The target is a tail protein, or possibly one domain of it, with this sequence: MGFGADIRRASQKVLVQTSEQAKKVVVKFTENVIQDTPVKTGRTKGGWRSSIGAPYATETIRLDPTGEMAKAEARVIARKLPNDKDWTFYFSNLTPYAGKLEFLGWSQQAPNGMVRINVAKLPMLIRQAIAEGKL

The starting design is a 70-residue minibinder: QDFFEITFTFNPKTKELSVRITTNNKELAKAMKEYFAPLFGSFLSDGGAIKLTFDIVHDDDDDDEDEDED

The two are predicted to dock like this:
């Protein structure tokens, strides 16, 4: 096995590792958004959908009071993403009142929403995923 | 109807993770842009092996939530 082949294998391994770190960031982000989404019946939590290829175009009507259905879907979809080429992950919610929950502080459970606070945490989630990968 | 669409795109060669929030709610898009404006420098710091980019897009042409279909 020559020196050039060893460098190519090491480079591919780093590329795969970095892609896995990005997937961990996306999954953790979606789990946090789902967790922070206000719950009464679980309709808004249940409205979060994860997908590849295209975002969901219609509202998902399901009750998911723990958010575990939506979280499990995010994990499954993320595992389907490739490691050695570009990927796109869609995360969407078409529940009629999701905007009011986010923007207006409509629920005391999430006075500052659930999306913008977690987007602001993305740099921290990246640092955590990188630190875990070094170990 | 209001919606959130959050799109993550990752390029493993450039190590860029791009995040786009799309909504048809004009006021929500404006509020999010205002929320992130003071965080711009620290939010976009790459700090490491994965570079983060972020964008907020208002889905245009639909200022009226009461669409004239029926």
């Amino acid at each position: 096995m020559g020196f050039g082949a060893d460098i190519r294998r090491a480079s591919q391994k780093v590329l795969v590792q970095t892609s896995e770190q990005a997937k961990k960031v996306v999954v953790k982000f979606t789990e946090n958004v789902i967790q922070d989404t206000p719950v009464k019946t679980g309709r808004t939590k249940g409205g979060w959908r994860s997908s590849i290829g295209a975002p969901y175009a219609t509202e998902t009507i399901r009750l998911d009071p723990t958010g575990e259905m939506a979280k499990a879907e995010a994990r499954v979809i993320a595992r389907k993403l490739p490691n050695d080429k570009d990927w796109t992950f869609y995360f969407s919610n078409l529940t009629p009142y999701a905007g009011k929950l986010e923007f207006l502080g409509w629920s005391q459970q999430a006075p500052n929403g659930m999306v913008r606070i977690n987007v602001a945490k993305l740099p921290m989630l990246i640092r955590q995923a990188i630190a875990e990968g070094k170990l | 109807q209001d919606f959130f669409e959050i799109t993550f795109t990752f390029n493993p060669k450039t190590k860029e993770l791009s995040v786009r929030i799309t909504t048809n709610n004009k006021e929500l898009a404006k509020a999010m842009k205002e929320y992130f404006a003071p965080l711009f420098g620290s939010f976009l710091s790459d700090g490491g092996a994965i570079k983060l980019t972020f964008d907020i897009v208002h889905d245009d042409d639909d200022d009226d939530e009461d669409e004239d279909e029926d």

The binder's first strand pairs with a target strand, forming backbone hydrogen bonds to the target's Trp87, Phe89, Phe91 and Asn93. The binder's helix and other strands cover the target's helical surface around Phe103 and from Val115 to Ile130. The structures are models, and computation alone decides whether an edit strengthens, weakens or maintains binding. Each design is made from, and compared with, the best so far, called the parent sequence. Edited residues are always the binder's.

What happens with Phe10 to Tyr and Glu27 to Phe? Phe10, in the first strand, lies against the target's Thr18, Ser19, Ala22 and Trp87. Glu27, in the helix, has no lasting target contact.

Result: Predicted affinity holds steady. Tyr10 adds a hydrogen bond to the target's Thr18, but the binder's Lys15 and Ile50 lose touch with that residue, perhaps offsetting the gain. Phe27 stays off the interface.

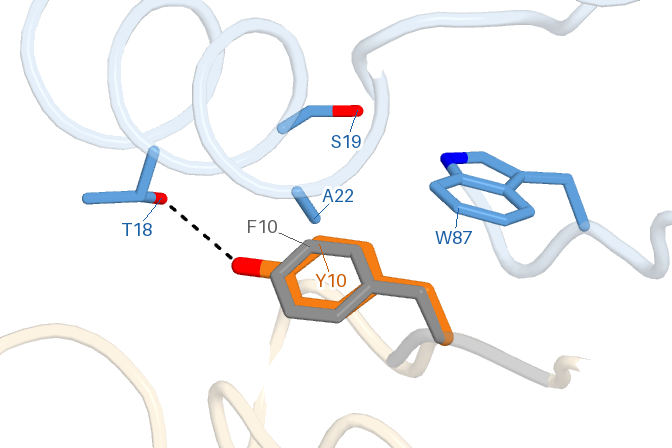
Phe10 to Tyr beside Thr18, Ser19, Ala22 and Trp87, with the old side chain gray, the new one orange and target residues blue. Dashes in these pictures mark polar contacts in a single prediction; the discussion ignores those that don't recur across predictions.

How does a design with Thr9 to Trp and Leu52 to Phe fare? Thr9 hydrogen-bonds to the target's Thr88, and Leu52, in the third strand, meets the target's Leu122, Pro123 and Ile126.

Result: It ranks about level. Trp9 trades the hydrogen bond for packing against Thr88, and Phe52 keeps leucine's partners. That nonpolar patch seems to accept either shape.

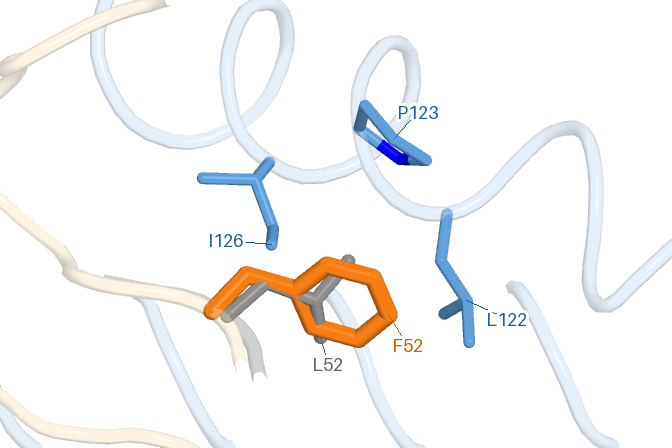
Leu52 to Phe beside the target's Leu122, Pro123 and Ile126.

What follows from Phe4 to His and Ile6 to Leu, both in the first strand? Phe4 touches the target's Ala98, Glu102 and Val115, and Ile6 its Phe29, Phe91 and Val115.

Result: Affinity is expected to stay much the same. Both new residues retain these contacts and also reach the target's Trp48. A ring replaces a ring and leucine replaces its isomer, so they probably fill similar space.

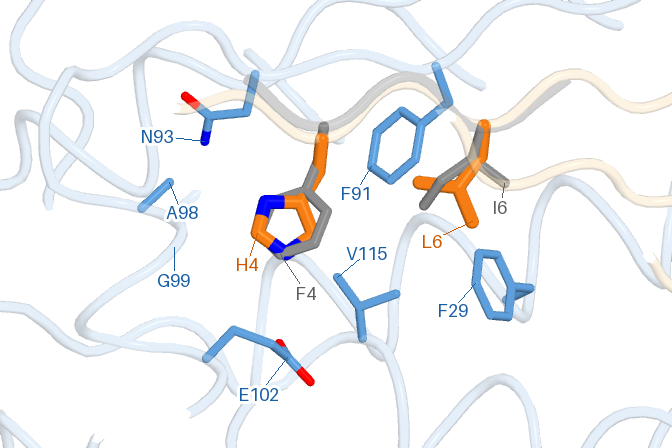
Phe4 to His and Ile6 to Leu among the target's Phe29, Phe91, Ala98, Glu102 and Val115.

What about Ile21 to Ser with Ala31 to Gln? Ile21, in the second strand, only grazes the target's Val115 and Val119. Ala31, in the helix, rests on the target's Phe103.

Result: The ranking hardly moves. Ser21 has no lasting target contact, but there was apparently little to lose. Gln31 still meets Phe103, suggesting room for a longer side chain.

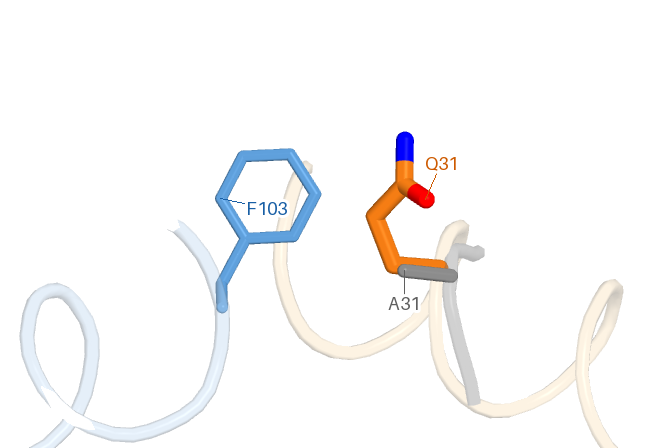
Ala31 to Gln beside the target's Phe103.

How do Asp2 to Glu and Phe10 to Leu affect the design? Asp2, near the chain's start, brushes the target's Asn93 to Pro96 and Gly99. Phe10 sits against the target's Thr18, Ser19, Ala22 and Trp87.

Result: Predicted affinity rises, and this becomes the parent sequence. Leu10 keeps the ring's partners, while Glu2 remains peripheral. The binder's Gln1 gains a hydrogen bond to the backbone of the target's Leu94, and its Pro12 reaches the target's Thr18 and Asp86, although its Ile6 and Ile50 lose some packing. The strand's ends may settle better, but neither edit can take sole credit.

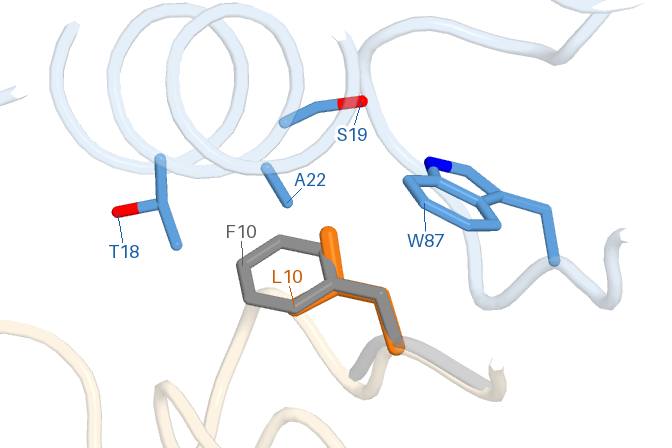
Phe10 to Leu beside the target's Thr18, Ser19, Ala22 and Trp87.

Where does a design with Leu28 to Val and Phe54 to Tyr rank? Leu28, in the helix, contacts the target's Glu102 and Phe103. Phe54, in the third strand, lies on the target's Val119.

Result: It ranks lower. Val28 touches Gly99 and Phe103 but no longer Glu102. Tyr54 stays on Val119, while the binder's Phe43 loses it. Valine's shorter reach and weaker helix preference could be responsible, as could a hydroxyl in nonpolar surroundings.

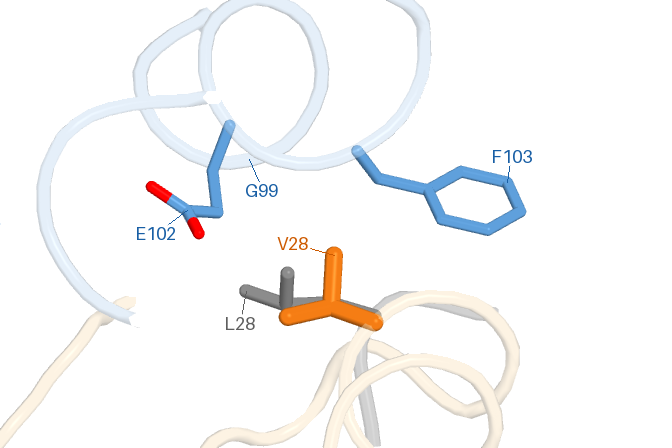
Leu28 to Val near the target's Gly99, Glu102 and Phe103.

What is the effect of Glu2 to Pro and Glu5 to Gln? Glu2 skims the target's Leu94, Pro96 and Gly99, and Glu5, in the first strand, touches its Pro55 and Ser92.

Result: Predicted affinity is essentially unchanged. Pro2 is also marginal to the interface, and Gln5 keeps the same partners. Neither negative charge appears necessary.

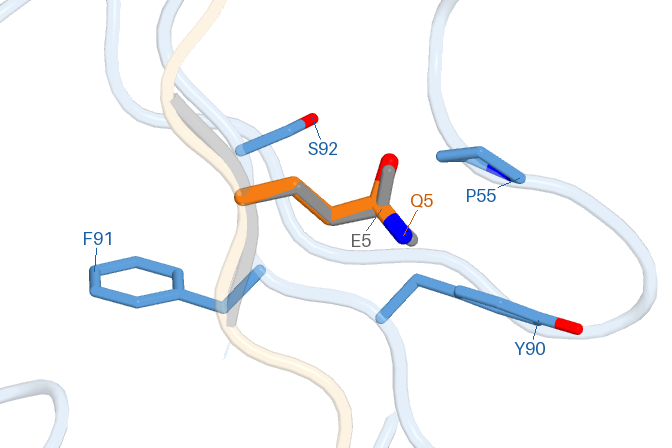
Glu5 to Gln beside the target's Pro55 and Ser92.

What comes of Phe4 to Ile and Met32 to Phe? In the parent sequence, Phe4 lies against the target's Glu102 and Val115. Met32, in the helix, meets those same residues and the target's Arg116.

Result: The pair is expected to enhance affinity and is carried forward. Ile4 keeps the backbone bond to the target's Asn93 and now rests on its Ala98, while Phe32 takes over methionine's contacts. Isoleucine suits a strand, and its smaller size may leave room for the helix to supply the ring, though the edits are not separated.

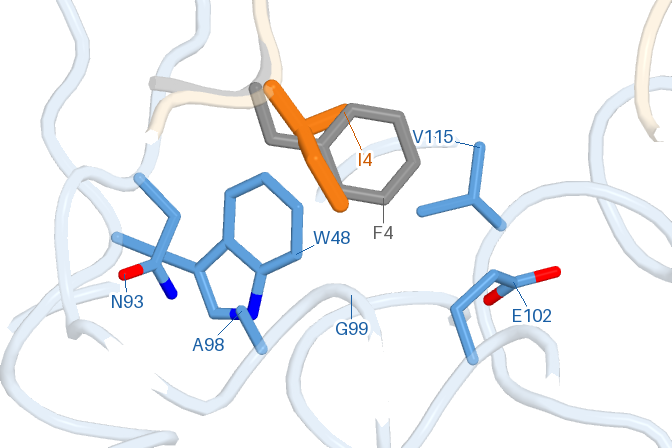
Phe4 to Ile among the target's Asn93, Ala98, Glu102 and Val115.

How does the new parent sequence respond to Ala31 to Lys and Ala49 to Asn? Ala31 touches the target's Phe103, and Ala49, in a loop, its Ile130.

Result: There is no clear change in rank. Lys31 stays on Phe103, plausibly through its hydrocarbon stem. Asn49 only grazes Ile130, suggesting that this contact contributes little.

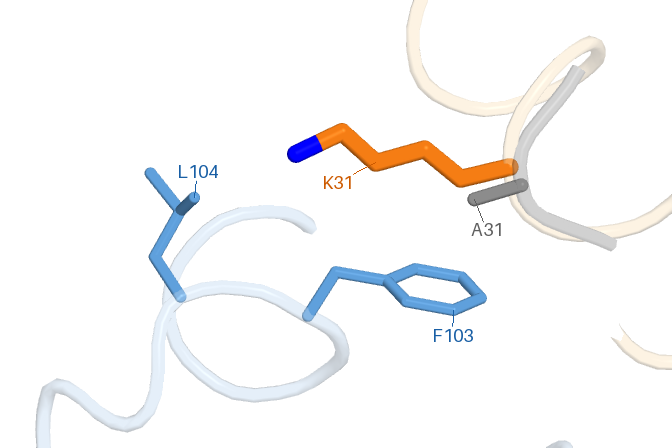
Ala31 to Lys near the target's Phe103 and Leu104.

What happens with Ile4 to Phe and Ala31 to Val? Ile4 sits against the target's Ala98, and Ala31 against its Phe103.

Result: Predicted affinity falls. Phe4 returns to the target's Glu102 and Val115, where it may crowd the binder's Phe32. Val31 keeps Phe103 and adds the target's Arg116. Since position 31 accepted Gln and Lys, suspicion falls on Phe4, but valine's branching is unfavorable in a helix and could also matter.

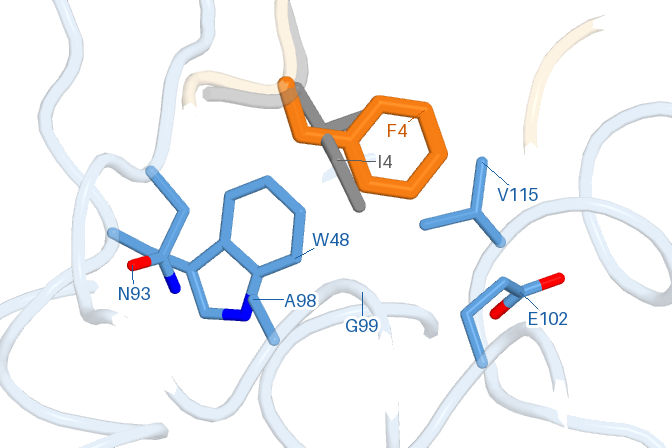
Ile4 to Phe among the target's Asn93, Ala98, Glu102 and Val115.

What do Phe8 to Leu and Leu10 to Lys do together? Phe8, midway along the first strand, nestles among the target's Val26, Phe29, Phe89 and Leu122. Leu10 contacts the target's Ser19, Ala22 and Trp87.

Result: They are expected to reduce affinity. The backbone bonds survive, but Leu8 loses Leu122 and Lys10 loses Ser19. Leucine may underfill the hydrophobic pocket, and lysine brings a charge to a largely nonpolar site. Either could explain the drop.

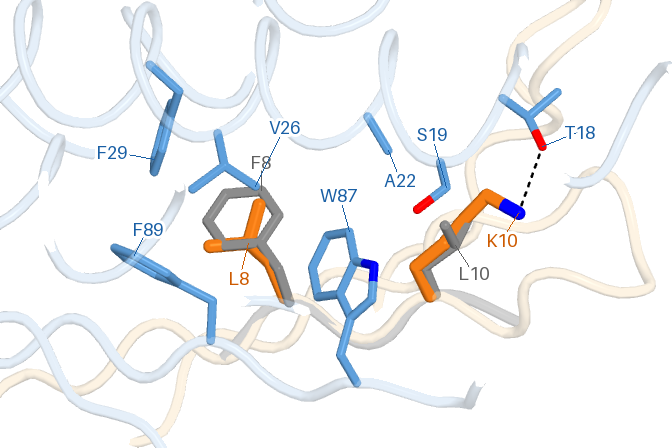
Phe8 to Leu and Leu10 to Lys among the target's Ala22, Val26, Phe29, Trp87 and Phe89.

How does Leu10 to Phe fare alongside Asp60 to Ser? Leu10 touches the target's Ser19, Ala22 and Trp87, while Asp60, in the acidic tail, has no stable target contact.

Result: The design ranks with the parent sequence. Phe10 adds the target's Thr18, and Ser60 stays clear of the interface. Restoring the ring has no evident cost, which cautions against crediting the earlier gain to Leu10 alone.

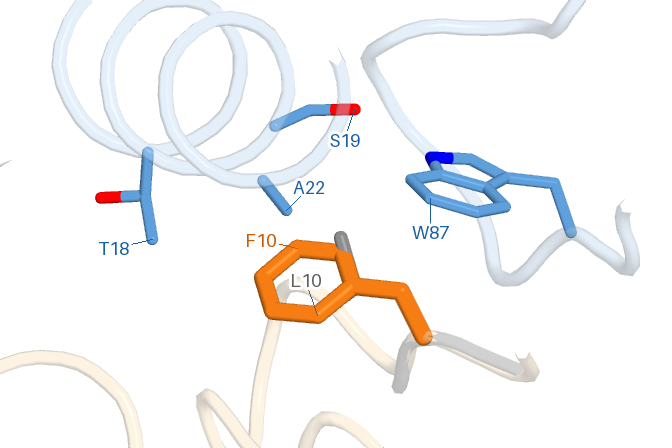
Leu10 to Phe beside the target's Thr18, Ser19, Ala22 and Trp87.

What about Ser45 to Gln and Ile50 to Leu? Ser45, in the helix, makes no persistent target contact. Ile50, in a loop, lies between the target's Gln21 and Ile126.

Result: Predicted affinity stays about where it was. Gln45 is likewise uninvolved, and Leu50 keeps both partners while adding the target's Ala22. Either isomer seems to cover this spot adequately.

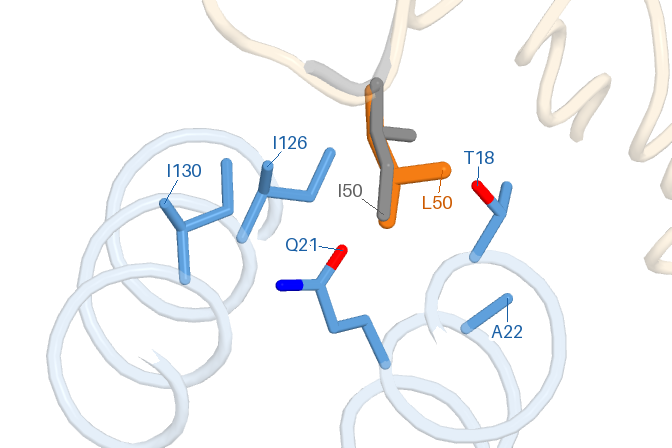
Ile50 to Leu among the target's Gln21, Ala22 and Ile126.

What follows from Glu5 to Arg and Tyr35 to Phe? Glu5 touches the target's Pro55 and Ser92, and Tyr35, in the helix, leans on the target's Arg116.

Result: No real shift in affinity is predicted. Arg5 adds hydrogen bonds to the target's Ser92 and the backbone of its Tyr56, but these may merely replace bonds to water. Phe35 still meets Arg116, so the hydroxyl seems dispensable.

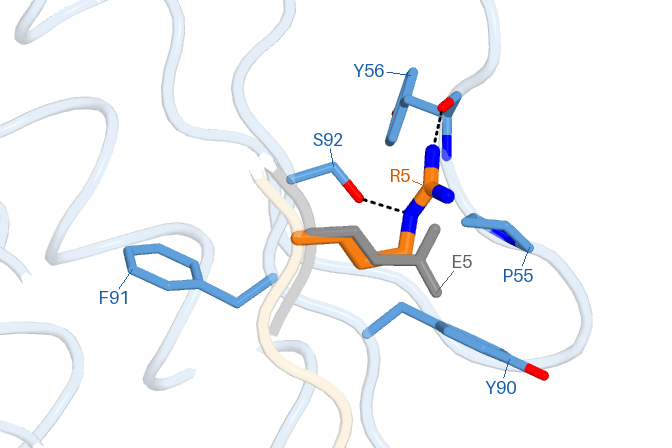
Glu5 to Arg near the target's Pro55, Tyr56 and Ser92.

Where does Phe3 to Tyr with Leu10 to Phe rank? Phe3, just before the first strand, rests on the target's Leu94, and Leu10 on its Ser19, Ala22 and Trp87.

Result: The design ranks about the same. Tyr3 stays on Leu94 and Phe10 again picks up the target's Thr18, while the binder's Pro12 loses the target's Asp86. Position 10 appears comfortable with either hydrophobic residue.

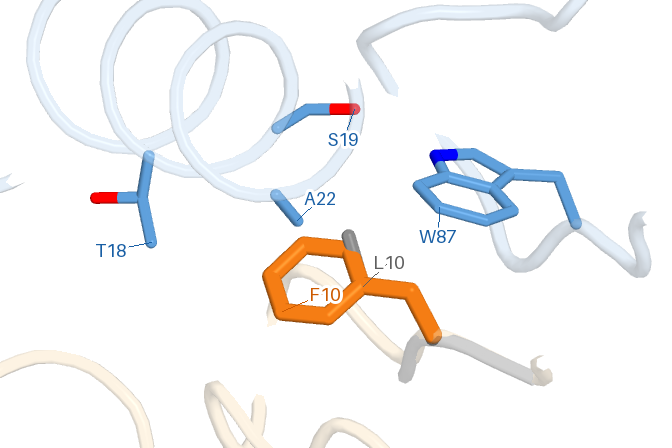
Leu10 to Phe with the target's Thr18, Ser19, Ala22 and Trp87.

What is the effect of Phe43 to Asn and Phe54 to Tyr? Phe43, in the helix, covers the target's Pro123, and Phe54 touches its Val119.

Result: Predicted affinity falls. Asn43 has no lasting target contact, probably leaving nonpolar surface uncovered, while Tyr54 stays on Val119. Both designs containing Tyr54 rank lower, so it may share the blame, though it never appears alone.

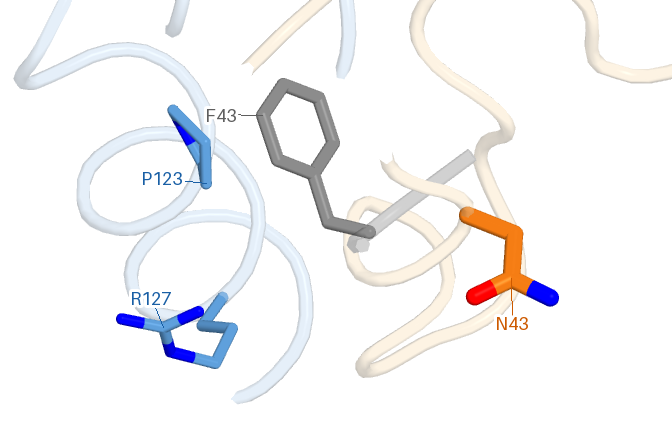
Phe43 to Asn near the target's Pro123 and Arg127.

How does a design with Phe8 to Asp and Leu28 to Asn compare? Phe8 contacts the target's Val26, Phe29, Phe89 and Leu122, and Leu28 its Glu102 and Phe103.

Result: It ranks below the parent sequence. Asp8 keeps its backbone bond but packs only against Val26, and Asn28 loses Glu102. The binder's Ile6 also gives up the target's Trp48 and Val115 while gaining Phe91. Burying a carboxylate in a hydrophobic pocket is a likely cost, and shortening position 28 may add to it.

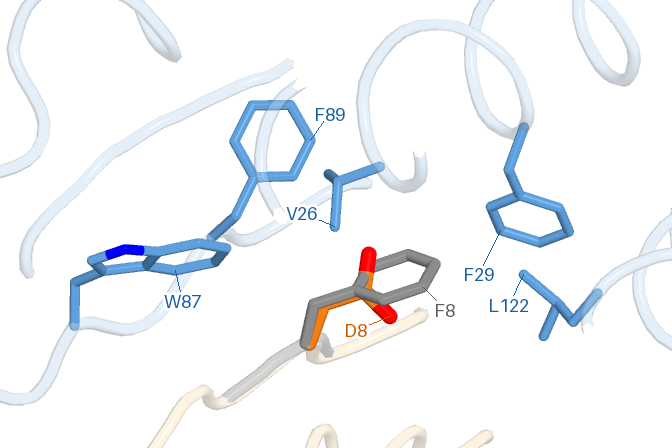
Phe8 to Asp among the target's Val26, Phe29, Phe89 and Leu122.

What comes of Leu10 to Lys and Leu17 to Tyr? Leu10 lies against the target's Ser19, Ala22 and Trp87. Leu17, in the second strand, lightly brushes the target's Ala22, Val25 and Trp87.

Result: The edits are expected to reduce affinity. The binder shifts on the target, with Lys10 retaining only Trp87 and Tyr17 meeting the target's Val16 and Ala22. The bond from the binder's Thr9 to the target's Thr88 disappears, as does packing by the binder's Asn11 and Lys15. Added charge and bulk may pry this end loose.

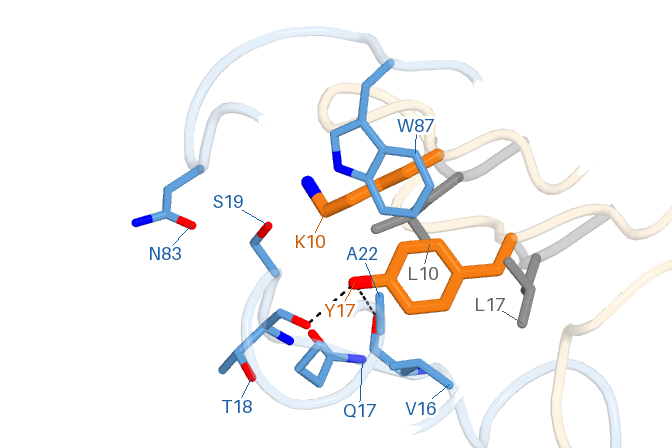
Leu10 to Lys and Leu17 to Tyr near the target's Val16, Ser19, Ala22 and Trp87.

The best design carries Asp2 to Glu, Phe4 to Ile, Phe10 to Leu and Met32 to Phe. It ranks higher than the start, and its interface is predicted with confidence: QEFIEITFTLNPKTKELSVRITTNNKELAKAFKEYFAPLFGSFLSDGGAIKLTFDIVHDDDDDDEDEDED

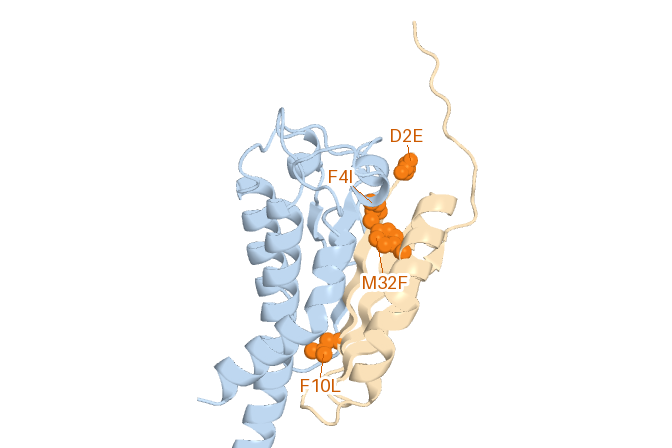
The final complex, with the target pale blue, the binder pale orange and the side chains that differ from the start as orange spheres.

The predictions favor a binder strand that pairs with the target from Trp87 to Asn93 and presents hydrophobic side chains at positions 4, 6, 8 and 10. They prefer Ile4 together with Phe32 near the target's Ala98, Glu102 and Val115, accept Ile or Leu at 6, and favor Phe8 in the pocket formed by the target's Val26, Phe29, Phe89 and Leu122. Position 10 takes Leu, Phe or Tyr against the target's Ala22 and Trp87.

Beyond the strand, the favored design places Leu28 on the target's Phe103 and covers its Val119 to Ile126 with the binder's Phe36, Phe43, Ile50, Leu52 and Phe54. Binder positions 2 and 5 are permissive, and extra hydrogen bonds from the side chains at 5 and 10 bring no clear predicted gain. With the caveat that every edit came paired with another, the predictions argue against charge at 8 or 10, smaller side chains at 8, 28 or 43, Tyr at 54, and Phe4 combined with Val31 and Phe32.